Editing a nanobody against yeast Scc1

The target is a segment of sister chromatid cohesion protein 1 (Scc1), a subunit of the cohesin complex of Saccharomyces cerevisiae. The site is a largely helical surface with adjoining loops, mixing aromatic, aliphatic, polar and charged side chains.

Target sequence: MASKAIVQMAKILRKELSEEKEVIFTDVLKSQANTEPENITKREASRGFFDILSLATEGCIGLSQTEAFGNIKIDAKPALFERFI

Starting nanobody, 120 residues: QVQLQESGGGLVQAGGSLRLSCAASGSTSNIIVMGWYRQAPGKEREFVAGISSDGDTIYADSVKGRFTISRDNDTVYLQMNSLKPEDTAVYYCAAFVLGSGRSRNVFRYWGQGTQVTVSS

The two are predicted to dock like this:
């Protein structure tokens, strides 16, 4: 079911996506870790990205990547603002 | 930098089972998530299952209870049971790799895909 980590990620995304139509995953990771990107551990990145995938499967966000090796972009779906409150 | 090779696809009757494998090679130390996507004719590629480096798993609702993802080092498997015609698609392995640069970008690599066909 919903973990504390997925609920926290949803809270971050609601804040970030209330002001922007889409965000880049690495910027979300910075907000979650509250640190500079180079100080984010592999474990933190793995956890954060897994939580993003979990939210996507729940229909709360969309994930997109326009280039083969480009940034992963996140956009909101209505459920993000209705679930995991 | 990361190469993915899928195997195990094929033709199976509805209700049957298949097991897909995906071996990752190359610069694999920074893979943070591996998983499976699928694409049916005329549809967009959709997420099927994922597994984190810590072994946590997640599934699309359409496959929960029927598919199981597992991992052994840099090889991931997808056990597909109780297959339905709707599961017919090309299945793609994906690996998400944390970049070594200061930006900490995540890169997504795709395999070439393996066809799964479920006959009624």
């Amino acid at each position: 079911m919903a973990s504390k980590a997925i609920v926290q990620m949803a809270k971050i995304l609601r804040k970030e996506l209330s002001e922007e139509k889409e965000v880049i995953f690495t910027d979300v990771l910075k907000s979650q870790a509250n640190t500079e990107p180079e100080n984010i551990t592999k474990r933190e990145a793995s956890r954060g990205f897994f939580d993003i995938l979990s939210l996507a499967t729940e229909g709360c966000i969309g994930l997109s990547q326009t280039e083969a090796f480009g940034n992963i972009k996140i956009d909101a779906k209505p459920a993000l603002f209705e679930r995991f409150i | 930098q990361v190469q993915l090779q899928e195997s195990g696809g094929g033709l199976v009757q509805a209700g049957g089972s298949l097991r897909l494998s995906c071996a990752a090679s190359g610069s694999t130390s920074n893979i943070i998530v591996m998983g499976w996507y699928r694409q049916a004719p005329g549809k967009e590629r959709e997420f099927v299952a994922g597994i984190s480096s810590d072994g946590d798993t997640i599934y699309a609702d359409s496959v929960k209870g029927r598919f199981t993802i597992s991992r052994d080092n840099d090889t991931v498997y997808l056990q597909m049971n109780s297959l339905k015609p709707e599961d017919t698609a090309v299945y793609y392995c994906a690996a998400f790799v944390l970049g070594s640069g200061r930006s900490r970008n995540v890169f997504r690599y795709w395999g070439q895909g393996t066809q799964v066909t479920v006959s009624s």

Every structure and outcome here is computed, and none is measured in an assay. Numbering is sequential along each chain and follows no antibody scheme. Each mutant is made from the best design so far, called the baseline, and compared with it.

At the start, the binder's CDR1 and CDR2 loops lie along the target's helical stretch from Lys42 to Thr57. CDR3 reaches target Phe25, Pro37 and the loop from Gln65 to Ile72.

The first mutant is Ser52Gln, in CDR2, where the serine rests against target Phe50. Set against the target, this variant shows about the same predicted affinity, and the baseline stands. The glutamine keeps that contact and adds a hydrogen bond to target Ser46, which may only repay the cost of taking its amide out of water.

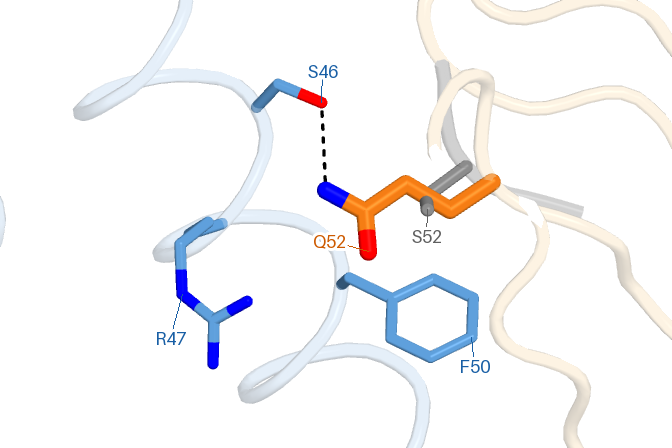
Ser52Gln beside target Ser46, Arg47 and Phe50, with the old side chain gray, the new one orange and target residues blue. These views use one predicted model apiece and draw its polar contacts as dashes; some don't hold up in repeat predictions, and the text doesn't count them.

Next come Ile58Leu and Ser103Asp. In CDR2, Ile58 touches target Phe50, Leu53, Ser54 and Thr57, while Ser103 in CDR3 grazes target Thr26 and Pro37. The model says the pair strengthens the interface, and both edits enter the baseline. Leu58 keeps its neighbors except target Thr57, and Asp103 remains peripheral. Leucine's shape may suit the helix better, but the contacts do not explain the gain or assign it to either edit.

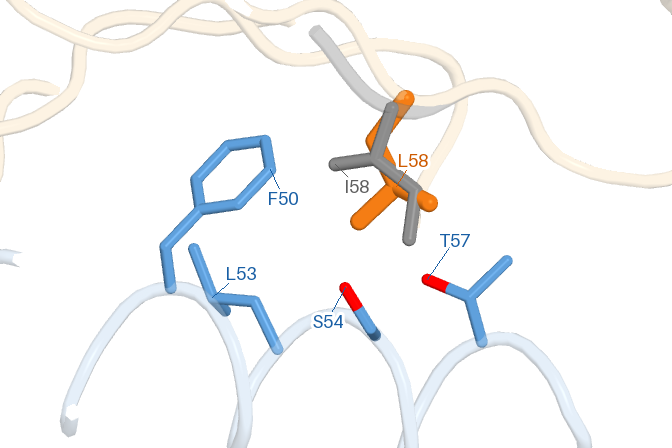
Ile58Leu with target Phe50, Leu53, Ser54 and Thr57.

Ile32Leu and Ser52Tyr change a CDR1 residue lying on target Ser46 and Phe49, and the serine beside target Phe50. With these edits, affinity is predicted to fall sharply, so neither is kept. The binder can no longer be placed with confidence, leaving no contacts to interpret. A rigid ring at position 52 may be hard to accommodate, although the leucine could contribute.

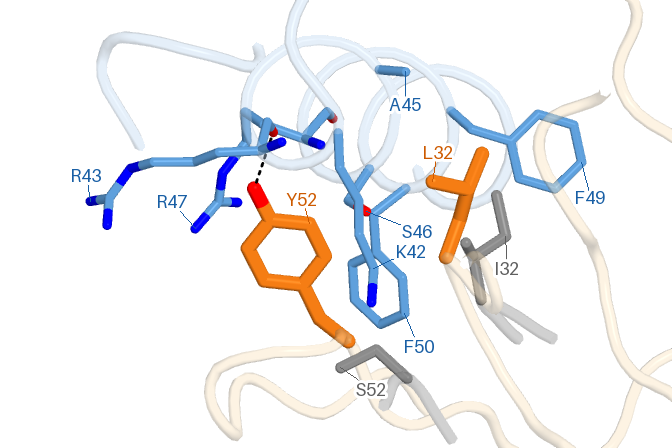
Ile32Leu and Ser52Tyr with target residues including Ser46, Phe49 and Phe50.

Ser52Arg revisits the serine on target Phe50, together with Asp54Asn, which replaces a CDR2 aspartate salt-bridged to target Arg43. The modelled complex seems about as tightly bound, and the baseline is unchanged. Arg52 hydrogen-bonds to target Ser46 and lies against Arg47 and Phe50, while Asn54 has no lasting contact. The flexible arginine's new interactions may offset the lost salt bridge.

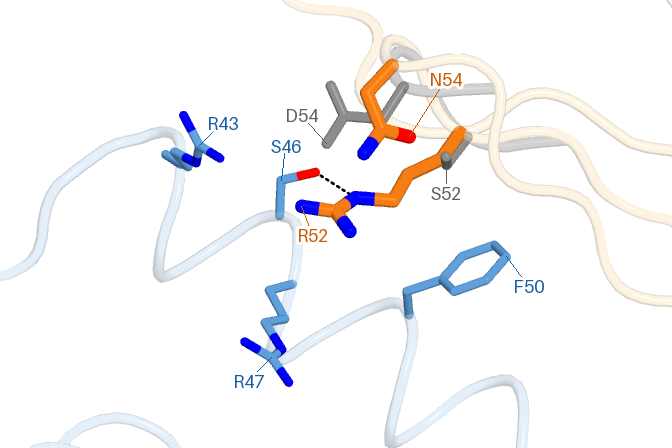
Ser52Arg and Asp54Asn with target Arg43, Ser46, Arg47 and Phe50.

The next mutant combines Thr57Asp and Tyr109Leu. Binder Thr57, in CDR2, only brushes target Phe50, and Tyr109 in CDR3 rests on target Phe69. In this model, the pair appears to leave the nanobody better at binding, and both edits are carried forward. The new side chains keep the same partners, but CDR3 adjusts. Its Arg104 gains a backbone hydrogen bond to target Thr26 and contact with Glu38. Binder Asn105 moves its hydrogen bond from target Asn71 to the Phe69 backbone, and binder Val106 leaves target Ile72. This reseating may account for the gain, whichever edit drives it.

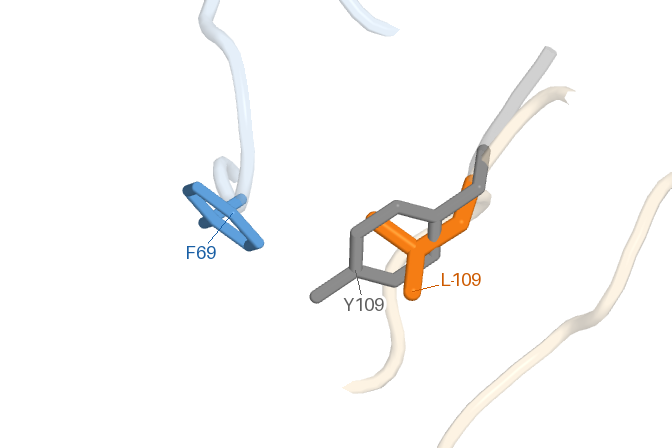
Tyr109Leu beside target Phe69.

Val106Arg and Arg108Glu both fall in CDR3. The valine sits against target Phe25 and Phe49, and the arginine makes a backbone hydrogen bond to target Gln65. This variant shows a large loss in predicted affinity and is dropped. No reliable bound arrangement emerges. Burying a charge in the valine's hydrophobic spot is a plausible cause, but the charge reversal at 108 may also matter.

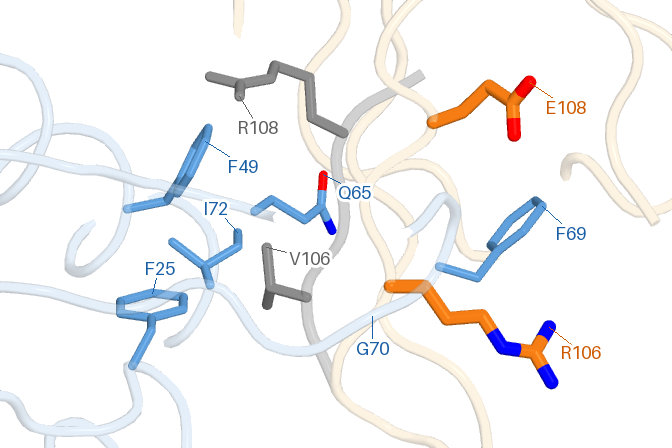
Val106Arg and Arg108Glu with target residues including Phe25, Phe49 and Gln65.

Ser52Leu and Arg108Met replace the serine touching target Phe50 and the arginine whose backbone bonds to target Gln65. The model says they greatly weaken the interface, so the baseline stays. Leu52 touches target Ser46, Arg47 and Phe50, Met108 keeps the backbone bond, and binder Asp56 gains a salt bridge to target Arg47. However, the backbone hydrogen bonds from binder Ile32 to target Ser46 and from binder Arg104 to target Thr26 disappear, and binder Val106 leaves target Phe49. The local gains seem to come at the expense of the wider fit.

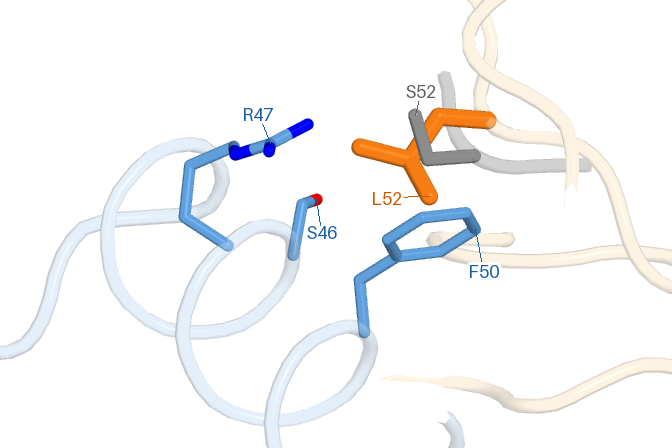
Ser52Leu with target Ser46, Arg47 and Phe50.

Gly50Lys is a single edit in CDR2, where the glycine makes only glancing contact with target Phe50. With lysine here, affinity is expected to drop steeply, and glycine is retained. The lysine reaches target Leu53, but binder Ile32 comes off target Phe49, binder Ser52 comes off target Phe50, and binder Arg104 loses its bond to target Thr26. A long, charged side chain probably wedges the surfaces apart at this hydrophobic patch.

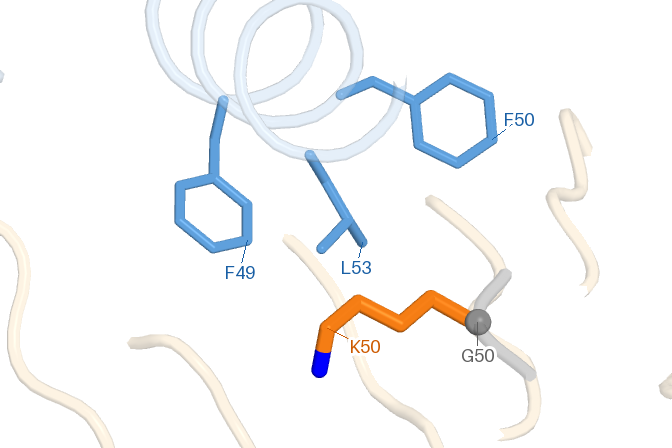
Gly50Lys with target Phe49, Phe50 and Leu53.

Ser29Asn comes with Leu58Phe. Ser29 in CDR1 makes a backbone hydrogen bond to target Lys42, and binder Leu58 lies on target Phe50, Leu53 and Ser54. With these edits, the modelled complex seems much more loosely bound, and both are set aside. Asn29 preserves the bond. Phe58 exchanges target Leu53 for Thr57, and binder Ser52 loses target Phe50. The ring may fit the helix less well than leucine, though its effect is not isolated.

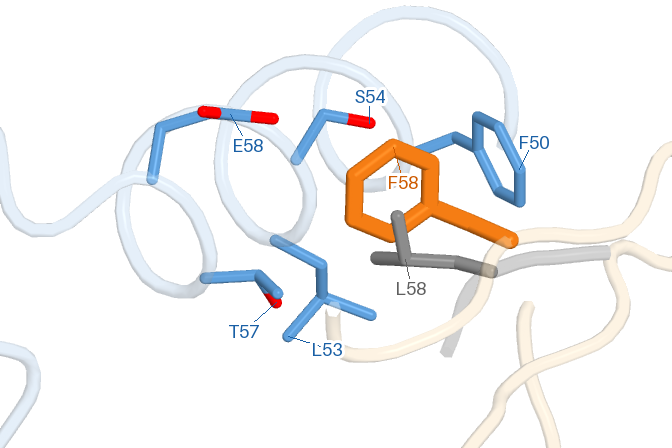
Leu58Phe with target Phe50, Leu53, Ser54, Thr57 and Glu58.

Arg102Asn and Arg108His replace CDR3 arginines, the former skimming target Pro37 and Glu38 and the latter bonded through its backbone to target Gln65. In this model, the nanobody appears far worse at binding, and the baseline holds. Asn102 settles on target Glu38, but His108 hardly reaches Gln65 and Ala68. Binder Ile32 loses target Ala45 and its bond to Ser46, while target Ile72 trades binder Phe96 for Val106. The disturbance seems to spread from CDR3 into CDR1.

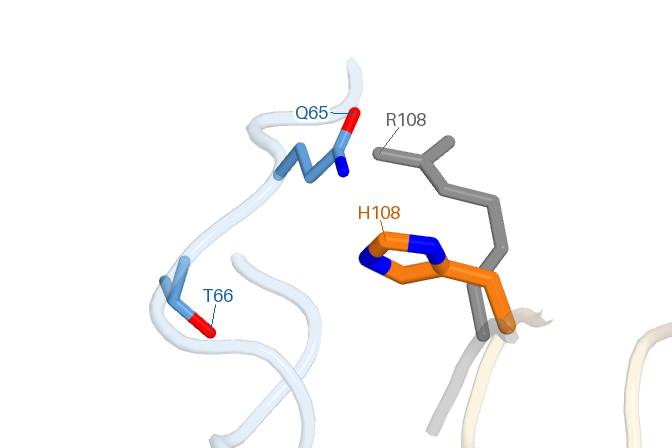
Arg108His with target Gln65 and Thr66.

Val106Pro alters only the valine that lies against target Phe25 and Phe49. The variant shows a loss in predicted affinity and is not kept. Proline retains both partners and adds target Ile72 and a backbone hydrogen bond to Gln65, while binder Asn105 bonds to the backbone of target Gly70. Against that, binder Ile32, Phe96 and Arg104 lose their respective links to target Ala45, Ile72 and Thr26. Proline's constrained backbone probably reshapes the loop at a net cost.

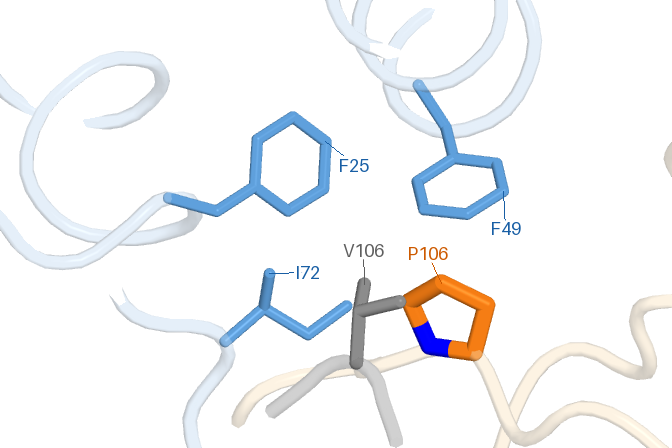
Val106Pro with target Phe25, Phe49 and Ile72.

Ile31Val and Phe96Ile each shrink a side chain. Ile31 in CDR1 scarcely meets target Lys42, whereas Phe96 in CDR3 rests on target Phe49 and Ile72. The model says the interface keeps about the same strength, and the baseline remains. Val31 has no stable contact, and Ile96 keeps only Phe49. Binder Ile32 and Val106 both leave target Phe49, but a salt bridge from binder Asp56 to target Arg47 may compensate.

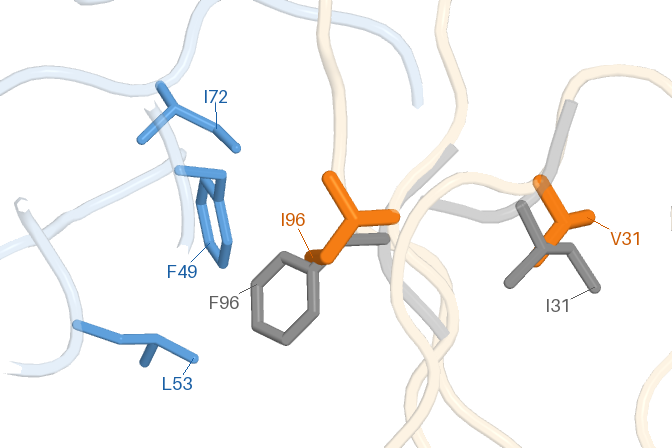
Phe96Ile and Ile31Val with target Phe49, Leu53 and Ile72.

Asp56Pro and Phe107Tyr change a CDR2 residue on target Phe50 and a CDR3 residue on target Phe69. With this pair, affinity is predicted to decrease, and neither edit is adopted. Both new residues keep the same partners, so the contacts leave the loss unexplained. Proline may strain CDR2 or cost it a useful charge near target Arg47, or the tyrosine's hydroxyl may be poorly accommodated.

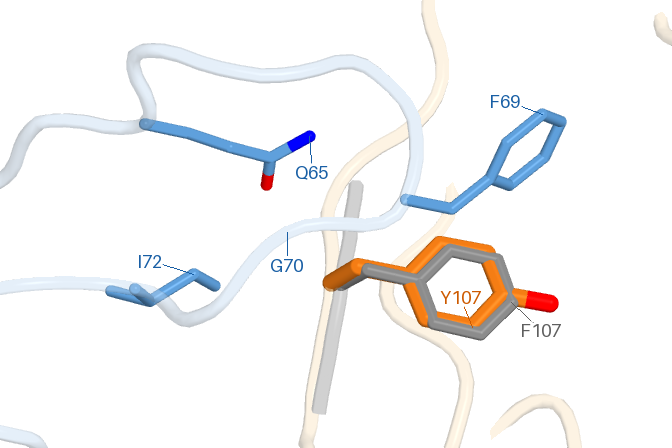
Phe107Tyr with target Gln65, Phe69, Gly70 and Ile72.

Ile51Asp is paired with Arg108Ala. Ile51 in CDR2 has only marginal contact with target Phe50, and binder Arg108 holds its backbone bond to target Gln65. The modelled complex seems more loosely bound, so the baseline is retained. Ala108 keeps the bond, and Asp51 makes no consistent contact. Binder Leu98 loses target Lys42, and binder Arg104 loses its hydrogen bond to the backbone of target Ile40. This isoleucine usually faces a nanobody's core, so a charge there may unsettle the loops, though the alanine could share the blame.

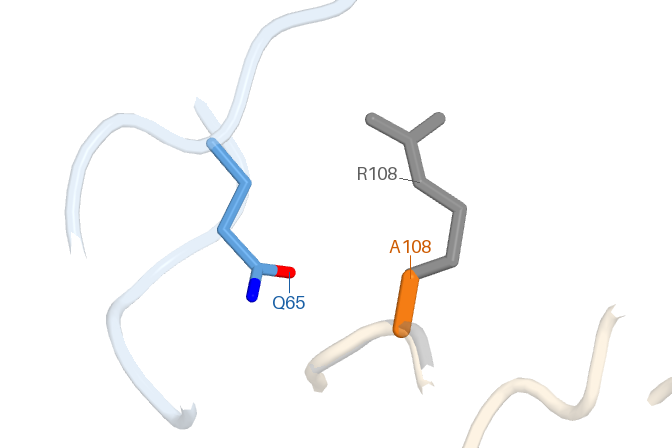
Arg108Ala beside target Gln65.

Ile32Leu returns, now with Phe96Tyr. In the current baseline, Ile32 touches target Lys42, Ala45, Ser46 and Phe49 and makes a backbone bond to Ser46, while Phe96 touches target Phe49 and Ile72. In this model, the nanobody appears no better or worse at binding, and the edits are left out. Tyr96 keeps its partners, but Leu32 only rests on Ala45 and Ser46. Leucine's tolerance here suggests that Ser52Tyr drives the earlier large loss, although the backgrounds differ.

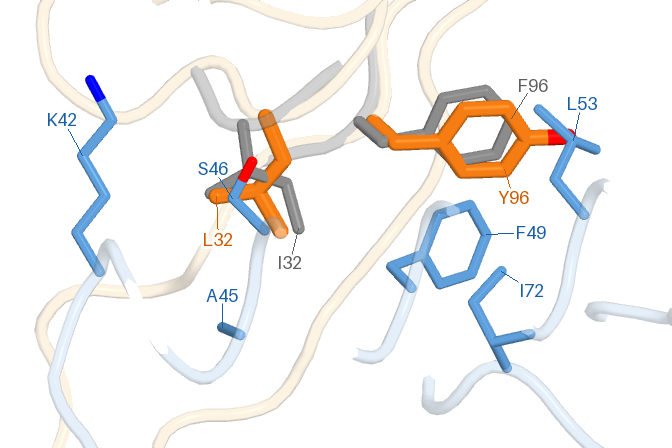
Ile32Leu and Phe96Tyr with target residues including Ala45, Ser46, Phe49 and Ile72.

Leu98Trp enlarges a CDR3 residue that lies against target Lys42 and Ala45. This variant shows essentially no change in predicted affinity, and leucine stays. Tryptophan also reaches target Leu29 and Ile40, binder Asp54 gains a salt bridge to target Arg47, and binder Val106 meets target Ile72. Meanwhile, binder Ile32 loses target Ala45 and binder Arg104 loses its bond to target Ile40. The gains and losses apparently cancel.

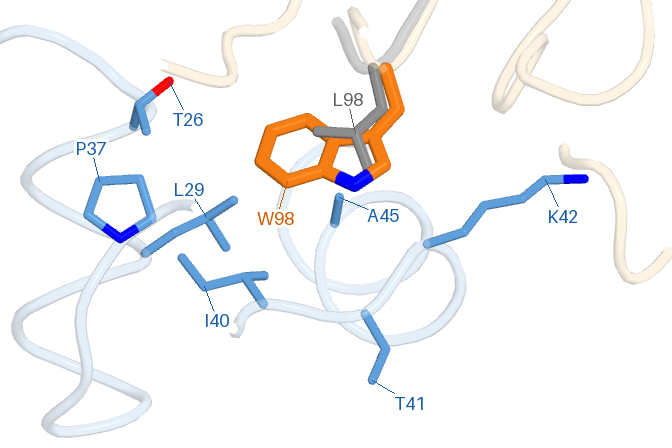
Leu98Trp with target residues including Leu29, Ile40, Lys42 and Ala45.

Val33Ile lengthens a CDR1 side chain that, in the current baseline, rests on target Phe50. The model says this edit strengthens the interface, and it joins the baseline. Ile33 spans target Phe49, Phe50 and Leu53, while binder Ser52 loses its contact with Phe50. The extra carbon probably fills the hydrophobic patch more completely while preserving valine's branching near the backbone.

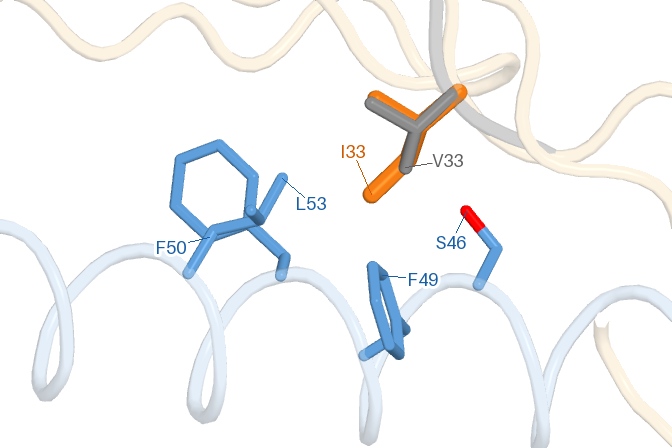
Val33Ile with target Ser46, Phe49, Phe50 and Leu53.

The best design overall carries Val33Ile, Thr57Asp, Ile58Leu, Ser103Asp and Tyr109Leu. It is predicted to bind far better than the starting nanobody, and its interface is modelled with confidence.

Final sequence: QVQLQESGGGLVQAGGSLRLSCAASGSTSNIIIMGWYRQAPGKEREFVAGISSDGDDLYADSVKGRFTISRDNDTVYLQMNSLKPEDTAVYYCAAFVLGSGRDRNVFRLWGQGTQVTVSS

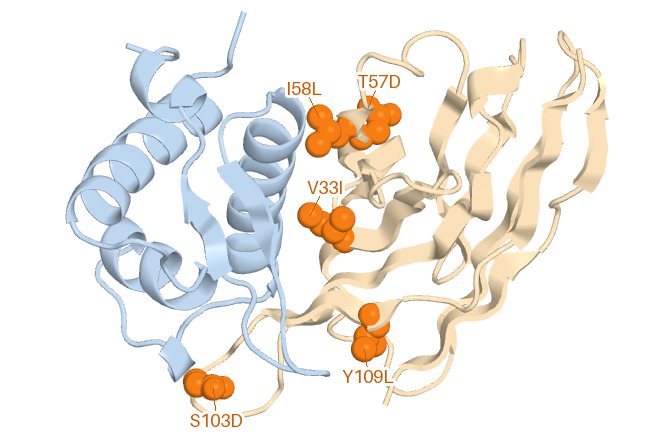
The whole final complex, with the target pale blue, the binder pale orange and side chains that differ from the start as orange spheres.

The predictions favor a binder that covers target Phe49, Phe50 and Leu53 with medium-sized aliphatic side chains: isoleucine at binder positions 32 and 33 and leucine at 58. Of the retained edits, only Val33Ile is shown to help on its own. Binder Phe96 and Val106 extend this cover toward target Ile72 and Phe25, and binder Phe107 and Leu109 meet target Phe69. Binder positions 96 and 98 accept other hydrophobic or aromatic residues without clear benefit in the mutants tried.

Around this core, the favored design makes backbone hydrogen bonds from binder Ser29, Ile32, Arg104 and Arg108 to target Lys42, Ser46, Thr26 and Gln65, respectively. Binder Asp54 pairs with target Arg43, though that bridge appears replaceable. Binder position 52 suits serine or a flexible polar side chain.

The predictions argue most directly against lysine in place of binder Gly50 and proline at 106. With less certainty, because the edits come in pairs, they disfavor tyrosine or leucine at 52, phenylalanine at 58, a charge at 51 or 106, Asp56Pro together with Phe107Tyr, and replacing Arg108. Added contacts at one position seem to be worth little when they unseat the neighboring loops.